# Designing a minibinder for a Limosilactobacillus DUF1492 protein

The target is a DUF1492 domain-containing protein from Limosilactobacillus.

Target sequence: MSNMVEDKEIESEVVKFLDRDVRRSIMLIHSATSISSPRFDGMPKGSSNGNSSERKMIAYADAKSKMELVNAAFNMMDDDEAAVLQGLYVKGWTVTKISMELCLSRRSVFRLRKRGLLDFAYCYNAGELIDRLTNKETA

Starting binder sequence: MKMKRKDLIKLYYSLFEEKRKKAYKRVLERGYATDKDIDEVAMSISDPDEFDEFEDLVEAANNQ

Computed backbone of the complex, before any changes:
Amino acid sequence: MSNMVEDKEIESEVVKFLDRDVRRSIMLIHSATSISSPRFDGMPKGSSNGNSSERKMIAYADAKSKMELVNAAFNMMDDDEAAVLQGLYVKGWTVTKISMELCLSRRSVFRLRKRGLLDFAYCYNAGELIDRLTNKETA
Amino acid sequence: MKMKRKDLIKLYYSLFEEKRKKAYKRVLERGYATDKDIDEVAMSISDPDEFDEFEDLVEAANNQ
């Protein structure tokens, strides 16, 4: 029986995931590993309790685990599709910049983006993003 | 059928969301689109066919 999830809904869910969860995970990982910052390990000020350090380690581990699944999804996809999504949502490039870097027309970049968003939804963590949409419909 | 450049831009402006309308107001005032204008519109377009139509309109406008 069809769940009636449309491509537009899938695309929107993937964009939200890439634009919020992935980008924030990248920022968290970068903060934790760049410019050795005692504040990151010891925040907030005036607190050095194990709960604060534990929460930061859990958040870092979660971000790392999520990015491993994201990278695995990109590796399963067509190279051009993955490159376009990585350019837009990981590197923050414009369509024109991607077009120039990949030697593709802007029209082609858009076609690859649409195909890539749909493919990513099925490749990421065994279709987790599709499952989210299906569960929302049953709720 | 041949439409005047400013009529093409007005039609295009009326078909797009509020963010796209702001970008096209600049295009209407100048009478042509730059790569920056195209990238701003691209951020709000999800449908490749809509983007193809947009690029066709931009080409028609810029060639006038």

All structures and outcomes here are computed predictions, and none has been checked by experiment.

## Trial 1

Problem: The starting binder, the first parent sequence, has no reliable placement on the target, so its contacts are unknown. What does Ile38Tyr/Asp56Glu, in helices 3 and 4, do?

Solution: It underperforms in silico. The placement stays uncertain, leaving no contacts to explain why.

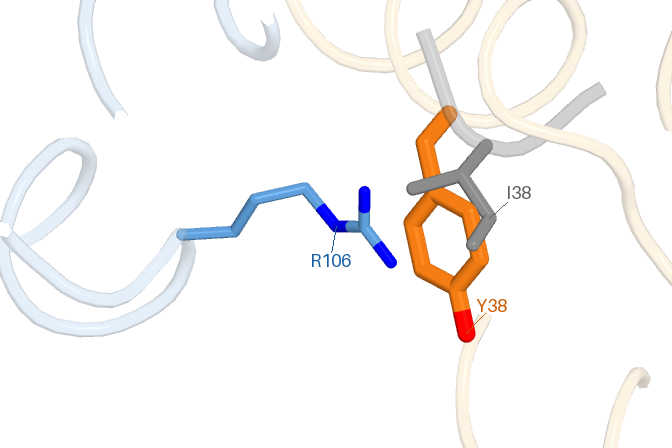
Ile38Tyr near target Arg106, with the old side chain gray, the new one orange and the target blue. These views use one predicted model apiece and draw its polar contacts as dashes; a bond that most other predictions lack is treated as absent in the text.

## Trial 2

Problem: How does Met43Thr/Ile45Leu fare, changing binder residues with unknown contacts in helix 3 and the following loop?

Solution: The pair is predicted to be damaging. No dependable binding mode emerges to suggest a cause.

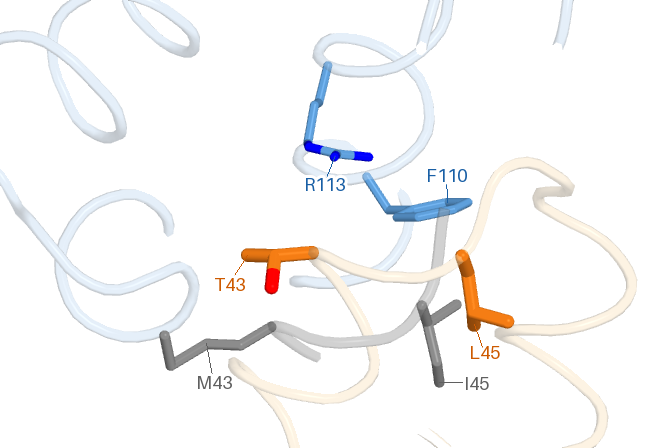
Met43Thr/Ile45Leu with target Phe110 and Arg113.

## Trial 3

Problem: Ala42Leu/Asp56Val makes binder helices 3 and 4 more hydrophobic at positions without known partners. What follows?

Solution: A weaker binder is expected, and where it sits remains unresolved.

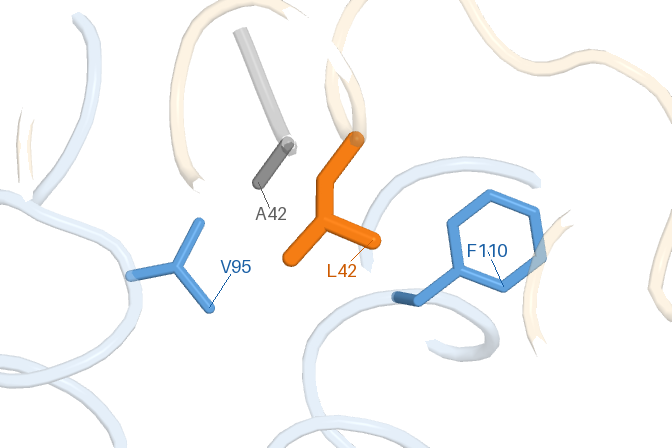
Ala42Leu with target Val95 and Phe110.

## Trial 4

Problem: What comes of Met43Thr/Asn62Glu, which shortens a helix 3 side chain and adds an acid to helix 4, again without known contacts?

Solution: This variant underperforms in silico, with no trustworthy interface to interpret. The starting binder remains the parent sequence.

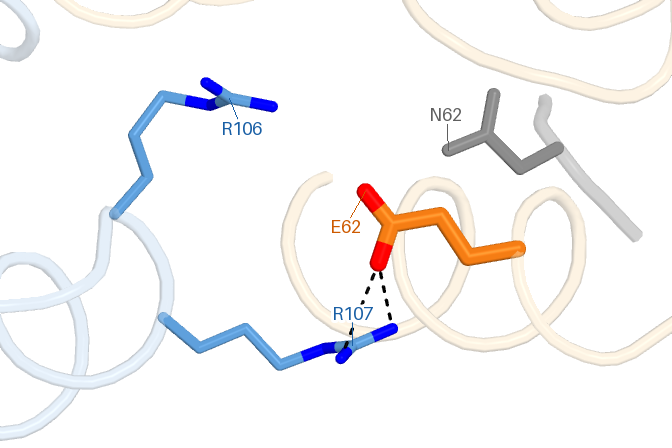
Asn62Glu with target Arg106 and Arg107, the old binder overlaid on the new pose.

## Trial 5

Problem: Glu18Gly/Phe51Tyr removes a loop side chain and adds a hydroxyl to a helix 4 ring, neither with established contacts. How does the binder respond?

Solution: It outperforms in silico and becomes the parent sequence. The binder now has a defined position, with Tyr51 against target Arg106, Arg107 and Phe110, while Gly18 makes no lasting contact. Tyrosine plausibly suits this patch by offering both a ring and a polar tip, although the glycine may contribute indirectly.

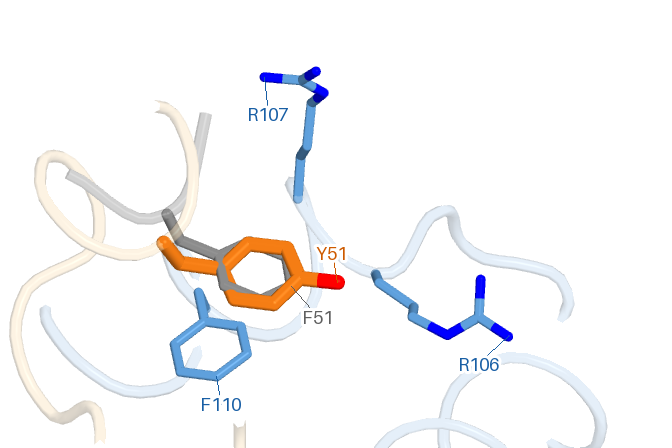
Phe51Tyr with target Arg106, Arg107 and Phe110.

## Trial 6

Problem: Binder Ile9 in helix 1 and Tyr32 in a loop have no consistent target partners. What does Ile9Leu/Tyr32Lys do?

Solution: It is predicted to be tolerated, performing about the same, and is not carried forward. The new residues also stay off the interface, which probably explains the neutral result.

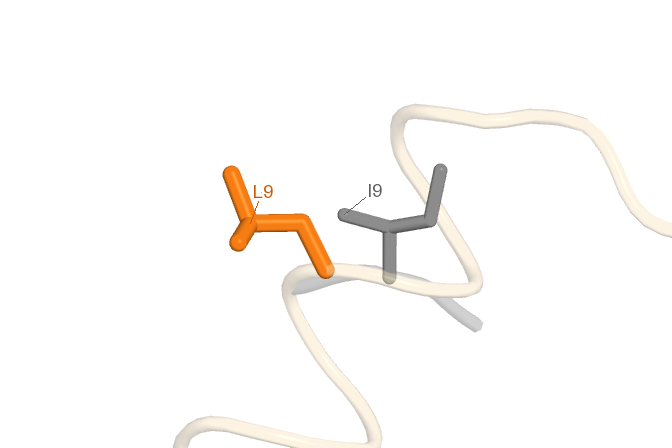
Ile9Leu, with no target residue near enough to draw.

## Trial 7

Problem: In binder helix 4, Tyr51 rests against target Arg106, Arg107 and Phe110, and Asp52 forms salt bridges with Arg107 and Arg111. How does Tyr51Ile/Asp52Glu fare?

Solution: The variant is expected to be a weaker binder, and its placement becomes uncertain. Losing the flat ring, lengthening the acid, or both may spoil the fit despite the unchanged charge.

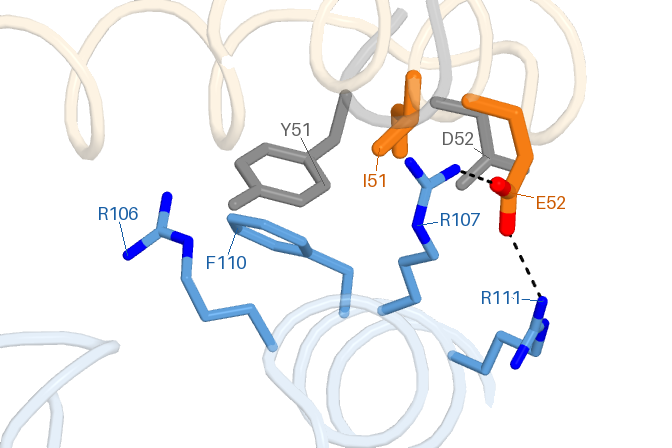
Tyr51Ile/Asp52Glu with target Arg106, Arg107, Phe110 and Arg111.

## Trial 8

Problem: In the parent sequence, Met43 has no persistent contact and Ile45 leans on target Phe110. What does Met43Thr/Ile45Leu do here?

Solution: It is predicted to be highly advantageous and is carried forward. Thr43 lies against target Arg113 and hydrogen-bonds to it through the binder backbone, while Leu45 keeps the Phe110 contact.

Contacts shift along helix 3. Binder Asp35 trades its salt bridge with target Arg106 for contact with Thr94 and a hydrogen bond to Thr96. Binder Ile38 gains target Val95, and binder Asp39 loses its hydrogen bonding to Thr96. Together, the changes may seat the helix better. The same pair underperforms in trial 2, so its benefit appears to depend on Glu18Gly/Phe51Tyr.

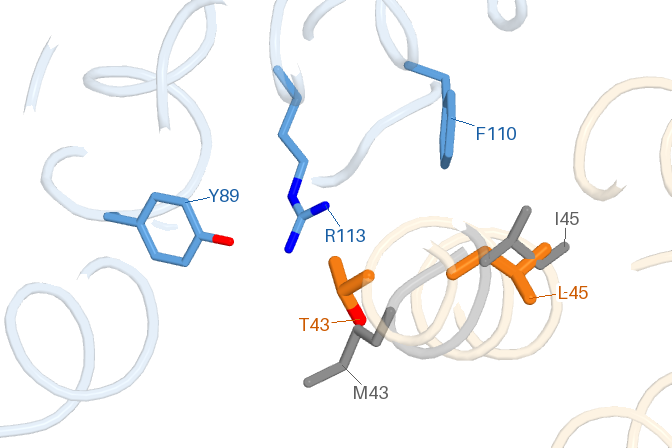
Met43Thr/Ile45Leu with target Tyr89, Phe110 and Arg113, the old binder overlaid on the new pose.

## Trial 9

Problem: Binder Tyr51 touches target Arg106, Arg107 and Phe110, while binder Asp52 pairs with Arg107 and Arg111 and makes a backbone hydrogen bond to Arg107. What happens with Tyr51Phe/Asp52Asn?

Solution: A much weaker binder is expected, with no reliable placement. Both shapes are nearly preserved, suggesting that the hydroxyl, the negative charge or both matter.

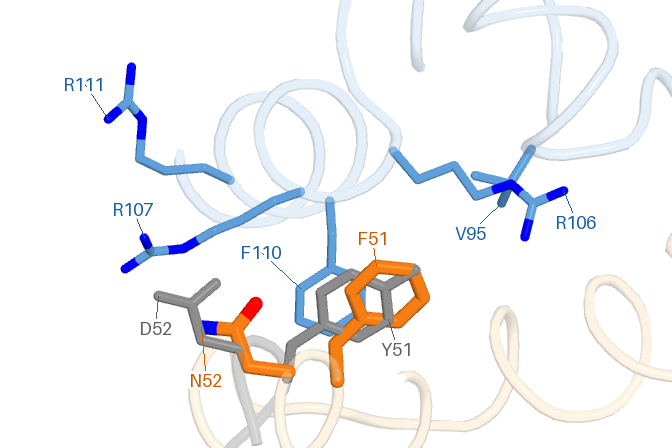
Tyr51Phe/Asp52Asn with target Arg106, Arg107, Phe110 and Arg111.

## Trial 10

Problem: Binder Ile38 sits against target Val95 and Arg106, and binder Asp56 forms a salt bridge with Arg107. What is the effect of Ile38Arg/Asp56Glu?

Solution: It is predicted to be severely damaging, and the binding mode becomes unclear. Target Arg106 may repel the new arginine, but Asp56Glu, also present in trial 1, could share the blame.

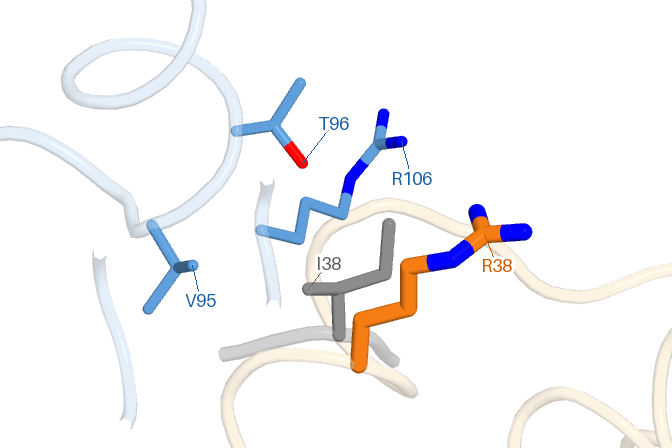
Ile38Arg with target Val95, Thr96 and Arg106.

## Trial 11

Problem: Binder Tyr51 and Glu55 both lie against target Arg106 and Arg107; Tyr51 also meets Phe110, and Glu55 forms a salt bridge with Arg106. How does Tyr51Arg/Glu55Tyr perform?

Solution: It underperforms in silico by a wide margin. The binder docks differently, with Arg51 on target Phe110 and Tyr55 on Arg106 and Phe110. Adding positive charge while removing an acid probably suits this arginine-rich surface poorly.

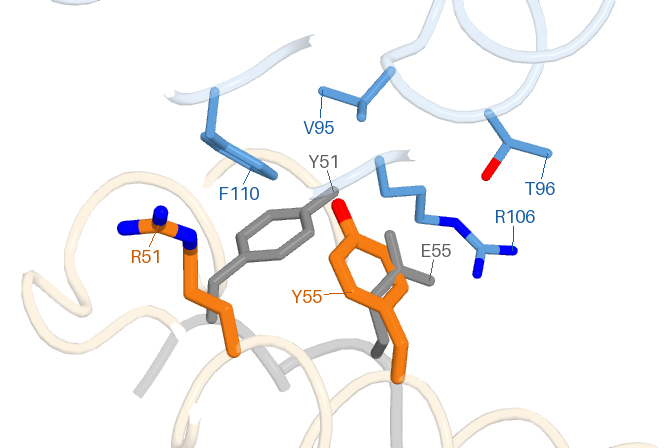
Tyr51Arg/Glu55Tyr with target Val95, Thr96, Arg106 and Phe110, the old binder overlaid on the new pose.

## Trial 12

Problem: Binder loop residue Asp47 only grazes target Phe110, whereas Asp52 pairs with target Arg107 and Arg111. What does Asp47Met/Asp52Leu bring?

Solution: The result is expected to be a far weaker binder, without a settled position. Leucine cannot form salt bridges, a likely cause, though the methionine's effect is not separated.

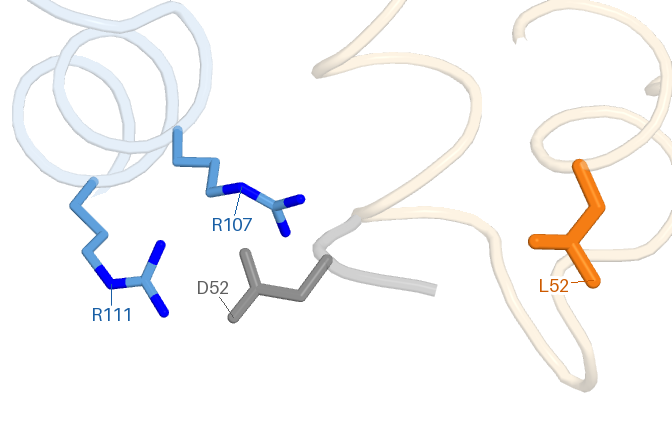
Asp52Leu with target Arg107 and Arg111, the variant overlaid on the earlier design's pose.

## Trial 13

Problem: Binder Asp39 touches target Thr94 and hydrogen-bonds to the Val95 backbone, while binder Asp56 pairs with Arg107. How does Asp39Ile/Asp56Tyr fare?

Solution: These changes are predicted to be very damaging, and no dependable complex emerges. Isoleucine's side chain cannot hydrogen-bond and tyrosine lacks the charge, so either could remove a polar anchor.

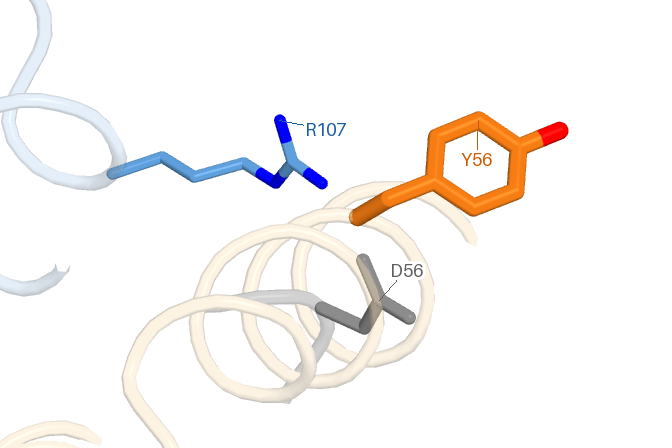
Asp56Tyr with target Arg107.

## Trial 14

Problem: Binder Thr43 engages target Arg113, and binder Tyr51 meets Arg106, Arg107 and Phe110. What if Thr43Met/Tyr51Phe restores the starting residues?

Solution: The variant greatly underperforms in silico and cannot be placed reliably. Met43 is compatible with a defined interface in trial 5, which hints that the tyrosine hydroxyl matters, but neither reversal is tested alone.

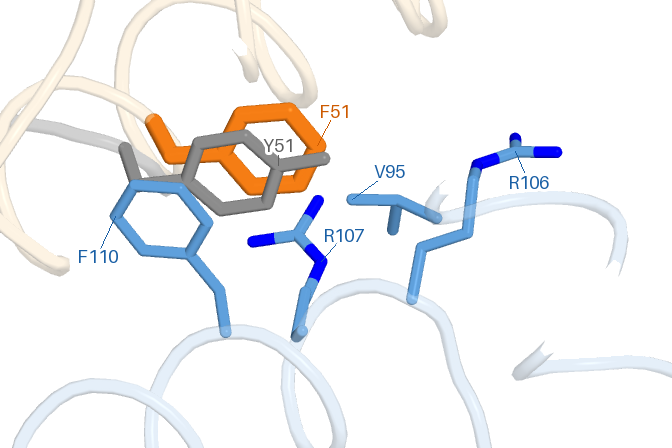
Tyr51Phe with target Val95, Arg106, Arg107 and Phe110.

## Trial 15

Problem: Binder Arg20 in helix 2 and Ala60 in helix 4 make no lasting target contact. What does Arg20Thr/Ala60Glu do?

Solution: It is predicted to be advantageous and joins the parent sequence. Neither new residue consistently reaches the target, and binder Tyr51 loses its Arg106 contact, so contacts do not explain the gain. A more negative binder may better complement the positive site.

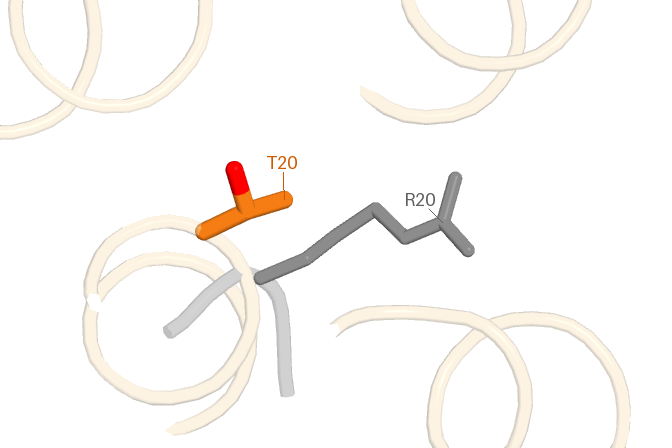
Arg20Thr, with no target residue near enough to draw.

## Trial 16

Problem: The backbone of binder Ala42 hydrogen-bonds to target Arg113, and binder Tyr51 now rests on Arg107 and Phe110. How does Ala42Ile/Tyr51Trp perform?

Solution: A much weaker binder is expected, and its position is no longer clear. Either larger side chain might crowd the interface.

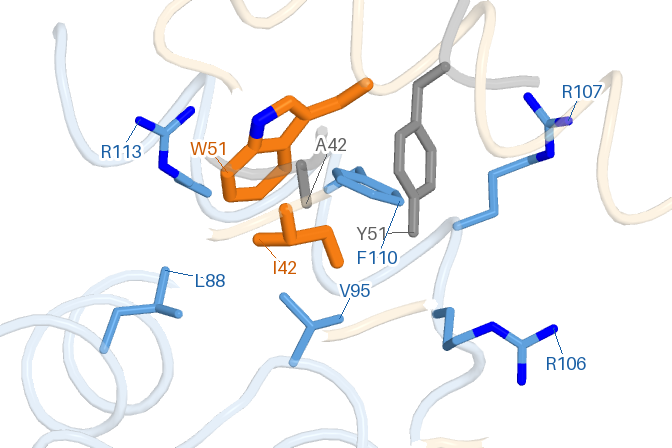
Ala42Ile/Tyr51Trp with target Leu88, Val95, Arg106, Arg107, Phe110 and Arg113.

## Trial 17

Problem: Binder Asp35 touches target Thr94 and hydrogen-bonds to Thr96, while the backbone of binder Ala42 bonds to Arg113. What follows from Asp35Ser/Ala42Ser?

Solution: The pair is predicted to be strongly damaging, leaving the placement uncertain. Ser35 may be too short to replace aspartate, or position 42 may prefer a side chain that is both small and nonpolar.

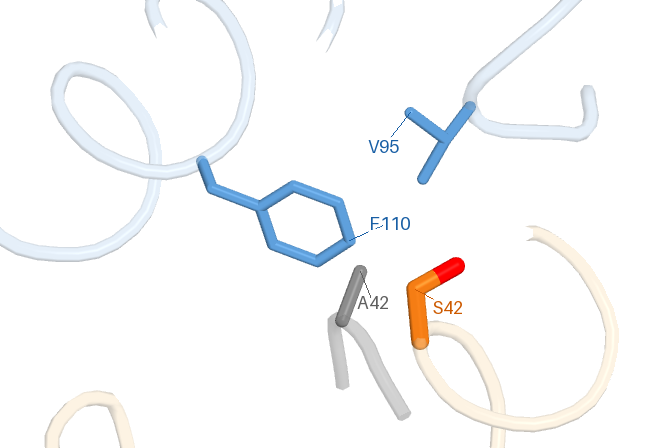
Ala42Ser with target Val95 and Phe110.

## What the predictions favor

The best design comes from trial 15 and carries Glu18Gly/Arg20Thr/Met43Thr/Ile45Leu/Phe51Tyr/Ala60Glu. It far outperforms the starting binder in silico and has a confidently modelled interface.

Final binder sequence: MKMKRKDLIKLYYSLFEGKTKKAYKRVLERGYATDKDIDEVATSLSDPDEYDEFEDLVEEANNQ

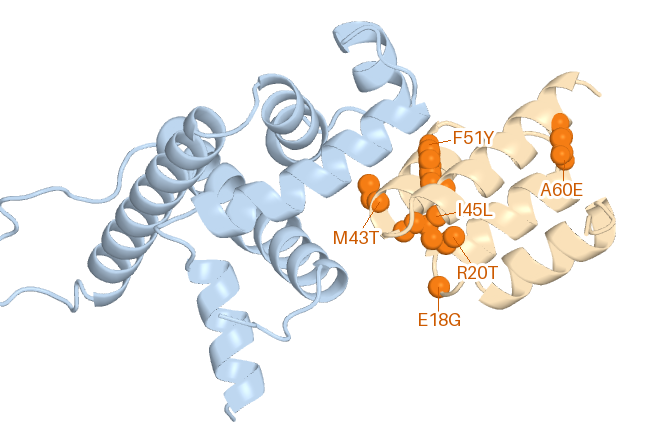
The final complex, with the target pale blue, the binder pale orange and side chains that differ from the start as orange spheres.

The predictions favor an acidic helix 4 facing the target's arginines: binder Asp52 pairs with Arg107 and Arg111, Glu55 with Arg106, and Asp56 and Glu59 with Arg107. Beside these charges, binder Tyr51 and the nonpolar Leu45 and Pro48 gather around target Phe110.

On helix 3, they favor aspartates at 35 and 39 and a hydrophobic Ile38 against target Thr94 to Thr96. The compact Ala42 and Thr43 offer backbone hydrogen bonds to target Arg113, and the loop's Ser46 hydrogen-bonds to target Glu11 and Lys114.

Because every change comes paired with another, single-position preferences remain inferences. With that limit, the predictions argue against removing interface acids, lengthening Asp52 or Asp56, placing arginine at 38 or 51, making Ala42 bulkier or polar, and replacing Tyr51, even with another aromatic residue.